Engineer: The target is a bacterial thioredoxin family protein: MKEVKLFMFDGCPHCRRAQELIDAILAEHPEYARVPLTVIDERLHPEVADQHDYYYVPTLFVGGEKLMEGAPSREAIEKVFARAVEA

The starting design is a nanobody, numbered sequentially along its chain: QVQLQESGGGLVQAGGSLRLSCAASGTDFSRYGMGWYRQAPGKQREWVAGITSLGRTKYADFVKGRFTISRDNAKNTVFLQMNSLKPEDTAVYYCNREDDYGPGGGGPWGKGTQVTVSS

Computed backbone of the complex, before any changes:
């Protein structure tokens, strides 16, 4: 299984919605709870953000693959966690 | 209130270059992204390029490496370097505020700067 990284910044409206959706999805799918999830504030850790190729926040990576960028959807986030457990 | 002043347009032959500037007045310029847009007669305004508050850049597909967006936060200014210009680049160019979490372009809009590329 692969790590999920969420890039965001504090106060970002779409980032808050993405985190709410993640919380809901993890509550409904206990099998996703073992997925390593790292939340990175791009304004506090620009050096980590600069190592990843993206434009908008929120952005979700599985390993090195970007799977969601920008306005979040439940379907997109479910696909992220499904991909992460696939390994 | 943010006010935007575009400049640097003009008449240029195909293959030529121009550098557009957009001076923004406001205390929070460094906290938001900026974008360049263009509108040709009879067409909808279309996004050209964007730069986030942290300096990440993105370009419309038609740019194909010909334009470079940059910013100078000390001068509250965003730039568009346009090279290898084509007649289809003829338009009024506008800058506008963008968000790092999604498209902006809601205005207010300045007067823009005319770019005319002759064949």
């Amino acid at each position: 299984m692969k790590e999920v990284k969420l890039f965001m910044f504090d106060g970002c409206p779409h980032c808050r919605r993405a985190q709410e959706l993640i919380d809901a999805i993890l509550a409904e799918h206990p099998e996703y709870a073992r997925v390593p999830l790292t939340v990175i504030d791009e304004r506090l850790h620009p050096e980590v953000a600069d190592q990843h190729d993206y434009y908008y926040v929120p952005t979700l990576f599985v390993g090195g693959e970007k799977l969601m960028e920008g306005a979040p959807s439940r379907e997109a986030i479910e696909k992220v966690f499904a991909r992460a457990v696939e390994a | 209130q943010v006010q935007l002043q575009e400049s640097g347009g003009g008449l240029v032959q195909a293959g030529g270059s121009l550098r557009l500037s957009c001076a923004a007045s406001g205390t929070d310029f460094s906290r938001y992204g900026m974008g360049w847009y263009r509108q040709a007669p009879g067409k909808q305004r279309e996004w050209v390029a964007g730069i986030t508050s942290l300096g990440r850049t993105k370009y419309a597909d038609f740019v194909k490496g010909r334009f470079t967006i940059s910013r100078d936060n000390a001068k509250n200014t965003v730039f568009l370097q346009m090279n290898s210009l084509k007649p289809e680049d003829t338009a009024v160019y506008y800058c506008n505020r963008e968000d790092d979490y999604g498209p902006g372009g809601g205005g207010p809009w300045g007067k823009g700067t005319q770019v005319t590329v002759s064949s």

How does it sit?

Analyst: Its CDR2 loop lies against the target's Glu42, Tyr54 and Tyr55, while CDR3 reaches Val57 and the patch around Cys12. All structures and binding outcomes here are computed, and none has been measured.

Engineer: The binder's Lys58 rests against the target's Tyr55. Would changing lysine 58 to tryptophan give a stronger or weaker binder?

Analyst: Far weaker, by prediction. The mutant has no reliable placement on the target, perhaps because a rigid double ring cannot fit where flexible lysine does.

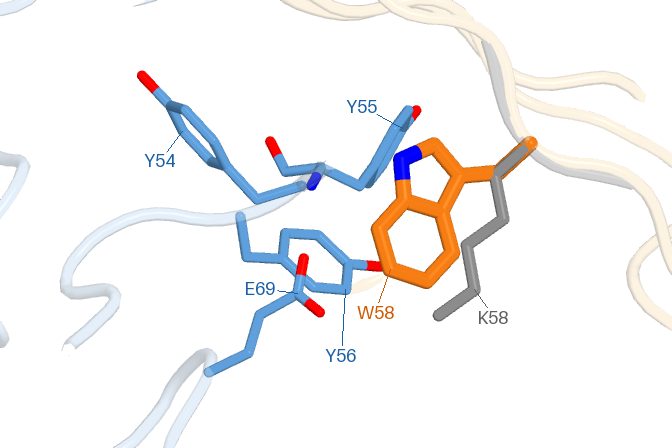
Lysine 58 to tryptophan, overlaid on the earlier pose near target Tyr54, Tyr55 and Tyr56, with the old side chain gray, the new orange and the target blue. These views use one predicted model apiece and draw its polar contacts as dashes; a bond that most other predictions lack is treated as absent in the text.

Engineer: In the binder, Gly50 grazes target Tyr55, and Tyr101 packs against target Phe9, Cys12, Pro13, His14 and Val57, with a backbone hydrogen bond to His14. Does binding rise with glycine 50 to serine plus tyrosine 101 to phenylalanine?

Analyst: No, predicted binding falls sharply, and the pose becomes uncertain. Either the added side chain or the lost hydroxyl could be responsible.

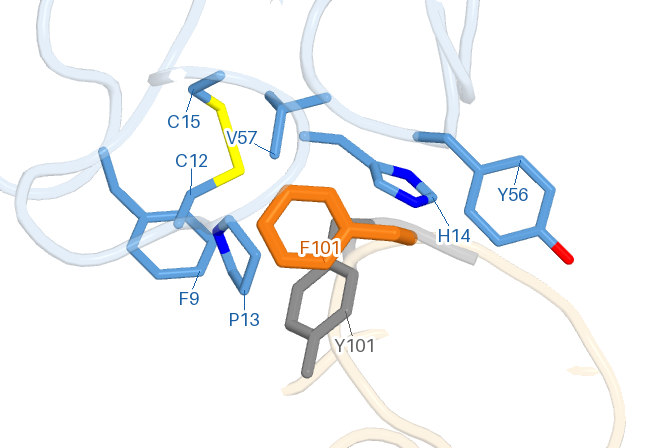
Tyrosine 101 to phenylalanine, overlaid on the earlier pose near target Phe9, Cys12, Pro13 and His14.

Engineer: How does tyrosine 101 to isoleucine, alone at that patch, compare with the running best?

Analyst: It falls far short in predicted affinity, with no dependable pose. Isoleucine is hydrophobic, but probably too small to cover what the ring covers.

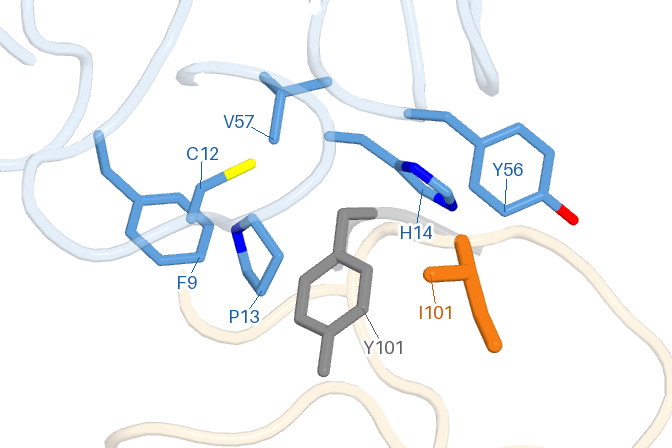
Tyrosine 101 to isoleucine, near target Phe9, Cys12, Pro13 and His14.

Engineer: The binder's Thr52 packs against target Tyr55, which Gly50 only brushes. Is glycine 50 to phenylalanine with threonine 52 to methionine an upgrade?

Analyst: No, it is a large predicted downgrade, without a settled pose. Both edits add bulk near Tyr55, so crowding is plausible.

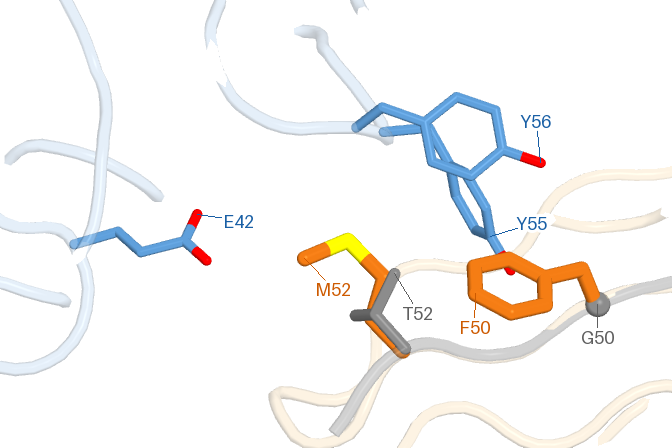
Glycine 50 to phenylalanine and threonine 52 to methionine, overlaid on the earlier pose near target Glu42, Tyr55 and Tyr56.

Engineer: The binder's Ile51 makes a backbone hydrogen bond to target Tyr55. Would isoleucine 51 to valine loosen the hold?

Analyst: No, the modelled hold is about the same, and Ile51 stays. Valine keeps that bond, presumably because it needs no particular side chain, though binder Arg56 loses its bond to Tyr55's backbone.

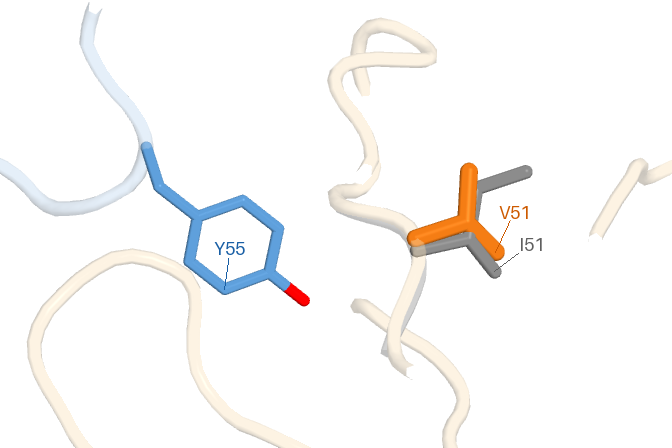
Isoleucine 51 to valine, beside target Tyr55.

Engineer: The binder's Arg56 forms a salt bridge with target Glu42, packs against Tyr54 and Tyr55, and hydrogen-bonds to their backbones. Its Gly102 skims target Tyr56. Is arginine 56 to alanine with glycine 102 to alanine stronger or weaker?

Analyst: Much weaker in the prediction, with no trustworthy pose. Alanine cannot supply arginine's charge or reach, a likely cause, although the second edit may contribute.

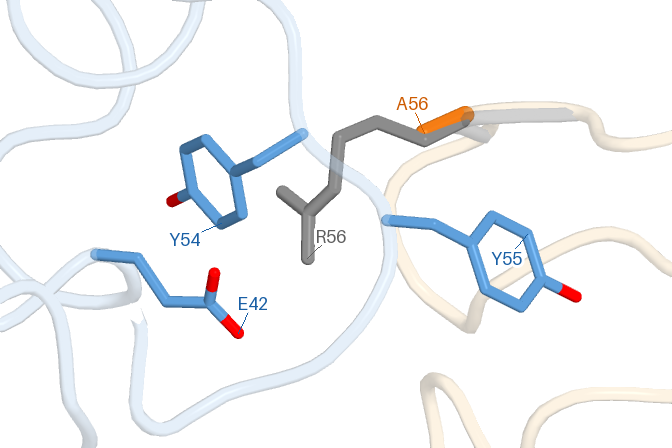
Arginine 56 to alanine, overlaid on the earlier pose near target Glu42, Tyr54 and Tyr55.

Engineer: Take that same arginine and the binder's Lys58, which leans on target Tyr55. What would you call arginine 56 to tyrosine with lysine 58 to leucine?

Analyst: A far weaker predicted binder, again lacking a clear placement. Two positive charges go, including Glu42's salt-bridge partner, and their effects cannot be separated.

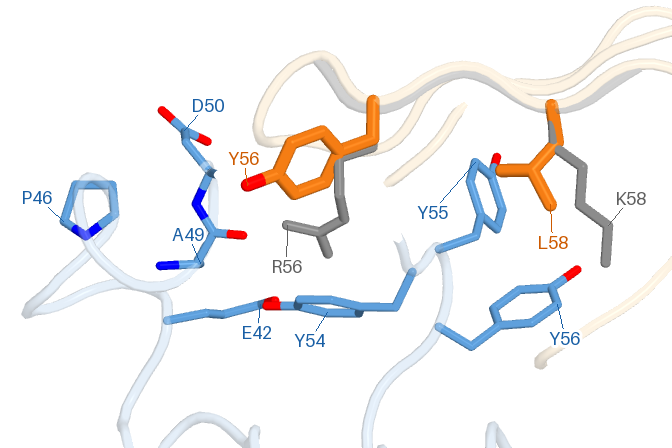
Arginine 56 to tyrosine and lysine 58 to leucine, overlaid on the earlier pose near target Glu42, Tyr54 and Tyr55.

Engineer: The binder's Thr52 lies against target Tyr55, and its Thr57 has only a glancing contact there. Does binding rise with threonine 52 to valine and threonine 57 to alanine?

Analyst: Yes, predicted binding rises, and both edits enter the running best. The contacts are unchanged. Valine swaps a hydroxyl for a methyl at similar size, which may suit the aromatic ring, but neither edit can take sole credit.

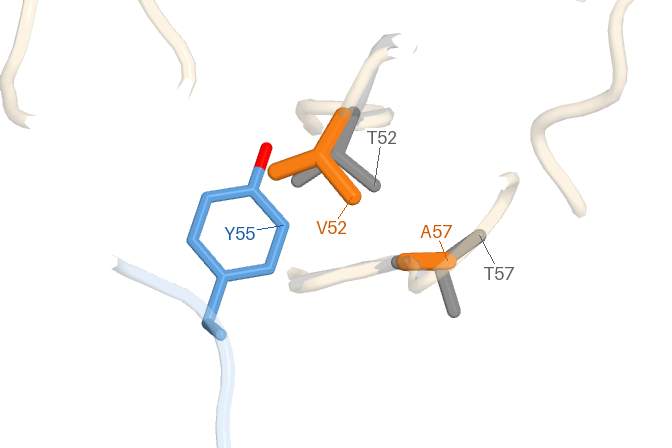
Threonine 52 to valine and threonine 57 to alanine, beside target Tyr55.

Engineer: The binder's Gly102 hardly meets target Tyr56. How does glycine 102 to glutamate compare with the running best?

Analyst: It outperforms it in predicted affinity and is carried forward. Glu102 hydrogen-bonds to target His14, so the gain plausibly comes from an acceptor long enough to reach the histidine.

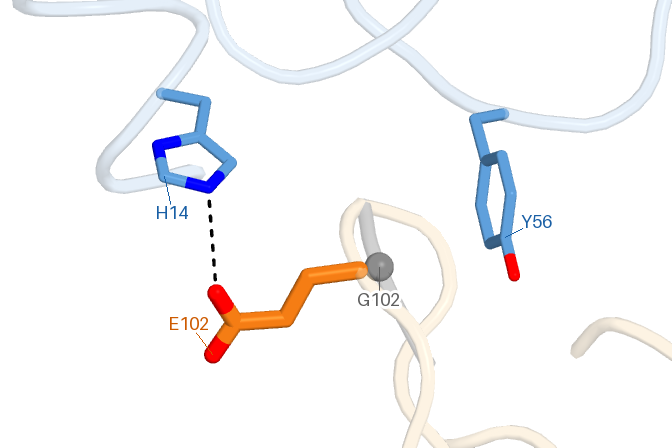
Glycine 102 to glutamate, near target His14 and Tyr56.

Engineer: The binder's Gly105, in CDR3, has no lasting target contact. Is glycine 105 to tyrosine an upgrade?

Analyst: No, it is a predicted downgrade. Tyrosine finds no steady partner either, so the contacts offer no explanation. The loop may need glycine's flexibility.

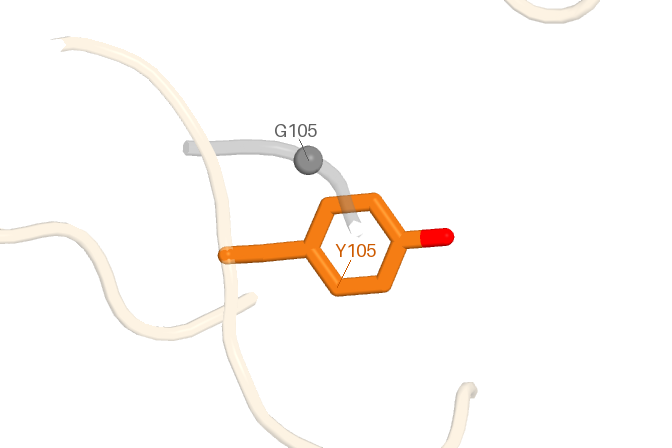
Glycine 105 to tyrosine, with no target residue near enough to draw.

Engineer: The binder's Asp99 just brushes target Tyr56. Would aspartate 99 to serine loosen the hold?

Analyst: No, the computed hold is essentially unchanged, and the edit is not kept. Serine brushes Tyr56 too. Binder Lys58 gains a hydrogen bond to Tyr56 while Glu102 loses its bond to His14, possibly an even trade.

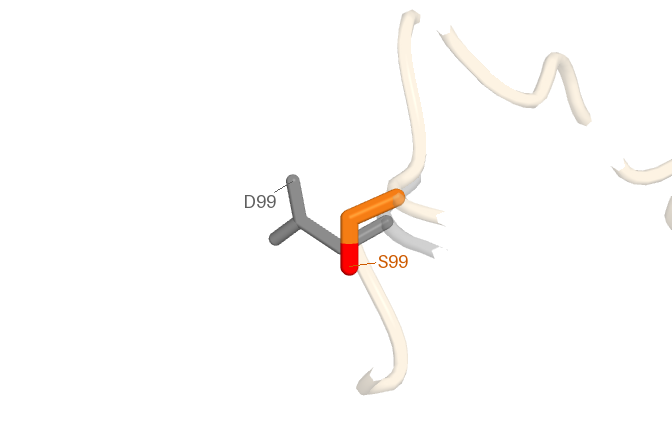
Aspartate 99 to serine, with no target residue near enough to draw.

Engineer: Back at the binder's Ile51, with its backbone bond to target Tyr55, which describes isoleucine 51 to tryptophan: stronger or weaker?

Analyst: A much weaker predicted binder, with no convincing pose. Since valine is tolerated, tryptophan's bulk probably distorts the backbone that meets Tyr55.

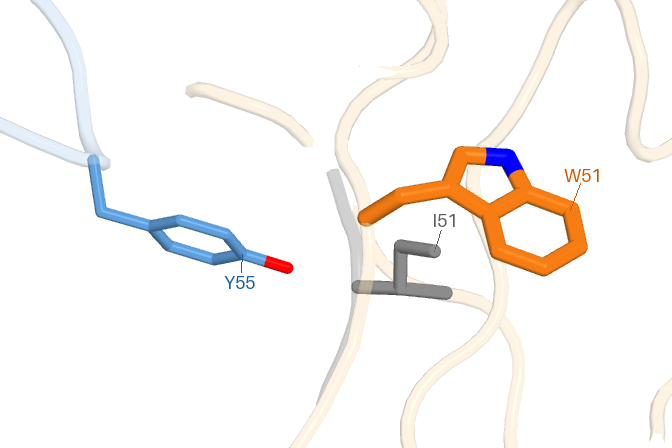
Isoleucine 51 to tryptophan, beside target Tyr55.

Engineer: The binder's Arg31, in CDR1, makes a backbone hydrogen bond to target Arg43 despite their like charges, and Tyr101 covers the Cys12 patch. How would you call arginine 31 to lysine with tyrosine 101 to tryptophan?

Analyst: Comparable to before in the prediction, so neither is adopted. Lysine keeps the backbone bond without the close charge pairing, and tryptophan packs against the same residues as tyrosine. Another large aromatic seems acceptable, though the edits could offset each other.

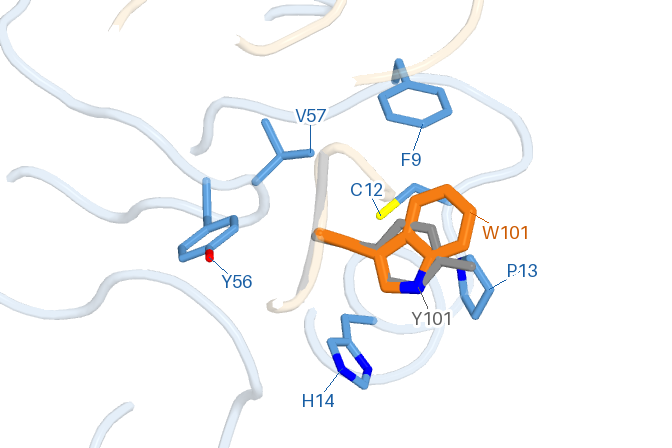
Tyrosine 101 to tryptophan, near target Phe9, Cys12, Pro13 and His14.

Engineer: The binder's Asp99 still only grazes target Tyr56. Does binding rise with aspartate 99 to tyrosine?

Analyst: Yes, predicted binding rises, making this mutant the running best. Tyr99 also just grazes Tyr56, so contacts do not explain the gain. Nor does removing the charge alone, since serine gives no benefit.

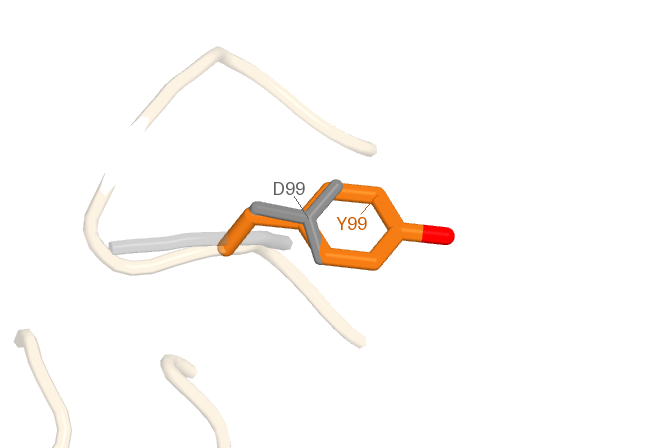
Aspartate 99 to tyrosine, with no target residue near enough to draw.

Engineer: The binder's Tyr101 packs against target Phe9, Cys12, Pro13, His14 and Val57. How does tyrosine 101 to glutamine compare?

Analyst: It falls well below the running best in predicted affinity, with no reliable pose. A slim polar amide probably cannot replace a broad ring on this largely nonpolar patch.

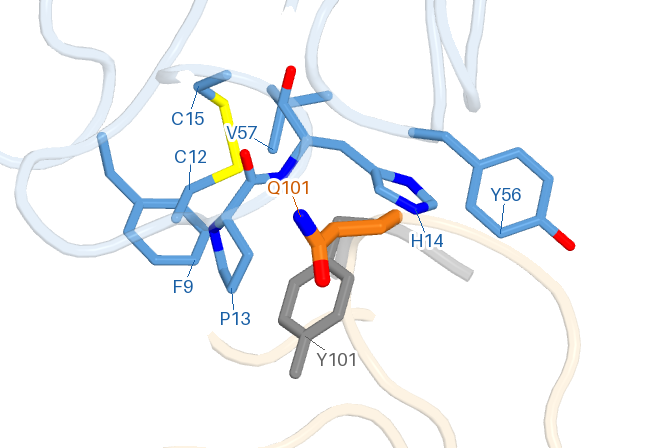
Tyrosine 101 to glutamine, near target Phe9, Cys12, Pro13 and His14.

Engineer: The binder's Tyr99 lightly touches target Tyr56. Is tyrosine 99 to lysine an upgrade?

Analyst: No, it is a steep predicted downgrade. Lysine keeps that faint contact, leaving the cause unclear. Aspartate, serine and tyrosine all fare better, so positive charge may be unwelcome here.

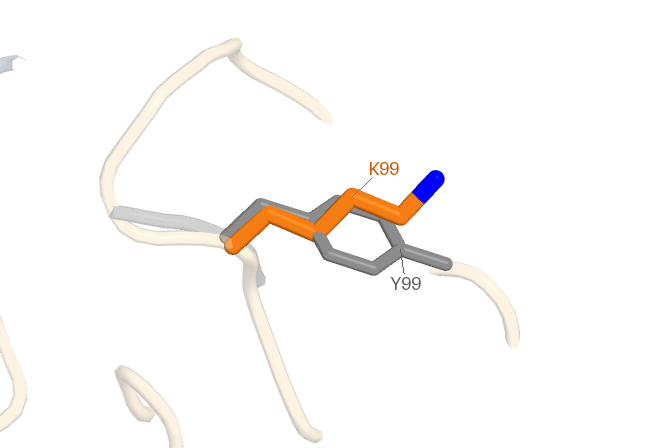
Tyrosine 99 to lysine, with no target residue near enough to draw.

Engineer: The binder's Arg31 has its backbone bond to target Arg43, which binder Ser53 scarcely touches. Would arginine 31 to tryptophan with serine 53 to glutamine loosen the hold?

Analyst: Yes, the modelled hold loosens greatly and the pose is uncertain. Either larger side chain might crowd Arg43.

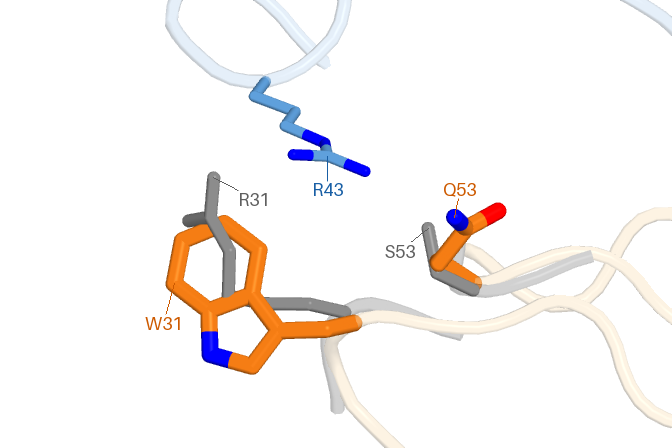
Arginine 31 to tryptophan and serine 53 to glutamine, overlaid on the earlier pose near target Arg43.

Engineer: Which design is best overall?

Analyst: The one combining threonine 52 to valine, threonine 57 to alanine, aspartate 99 to tyrosine and glycine 102 to glutamate. It has a confident pose and far better predicted binding than the start: QVQLQESGGGLVQAGGSLRLSCAASGTDFSRYGMGWYRQAPGKQREWVAGIVSLGRAKYADFVKGRFTISRDNAKNTVFLQMNSLKPEDTAVYYCNREYDYEPGGGGPWGKGTQVTVSS

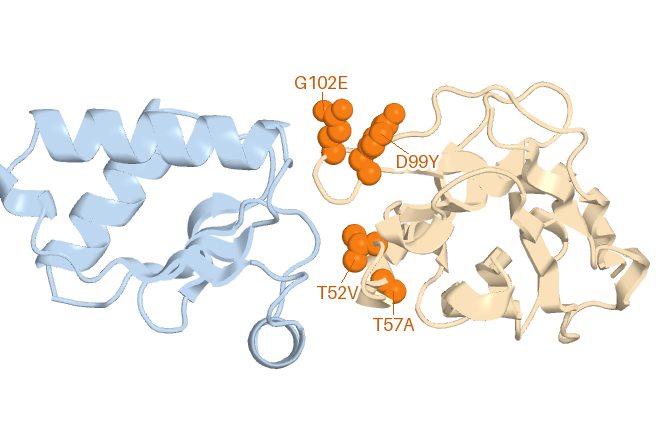
The whole final complex, with the target pale blue, the binder pale orange and the changed side chains as orange spheres.

Engineer: What does this target want from a binder?

Analyst: The predictions favor a large aromatic at binder position 101, tyrosine or possibly tryptophan, over the target's Cys12 patch, and glutamate at 102 reaching His14. In CDR2, they favor Arg56 against the target's Glu42, Tyr54 and Tyr55, with Lys58 and compact Val52, paired with Ala57, alongside Tyr55. Backbone bonds from binder Gly50 and Ile51 to Tyr55, and from Asp100 to Val57, support the interface, and Asp100 also forms a salt bridge with Arg43. Tyrosine is preferred at binder position 99, for unclear reasons.

On the binder, they argue against isoleucine or glutamine at 101, tryptophan at 51 or 58, lysine at 99 and tyrosine at 105. Replacing Arg56 or enlarging residues near the target's Tyr55 and Arg43 also looks risky, though much of that evidence comes from paired edits.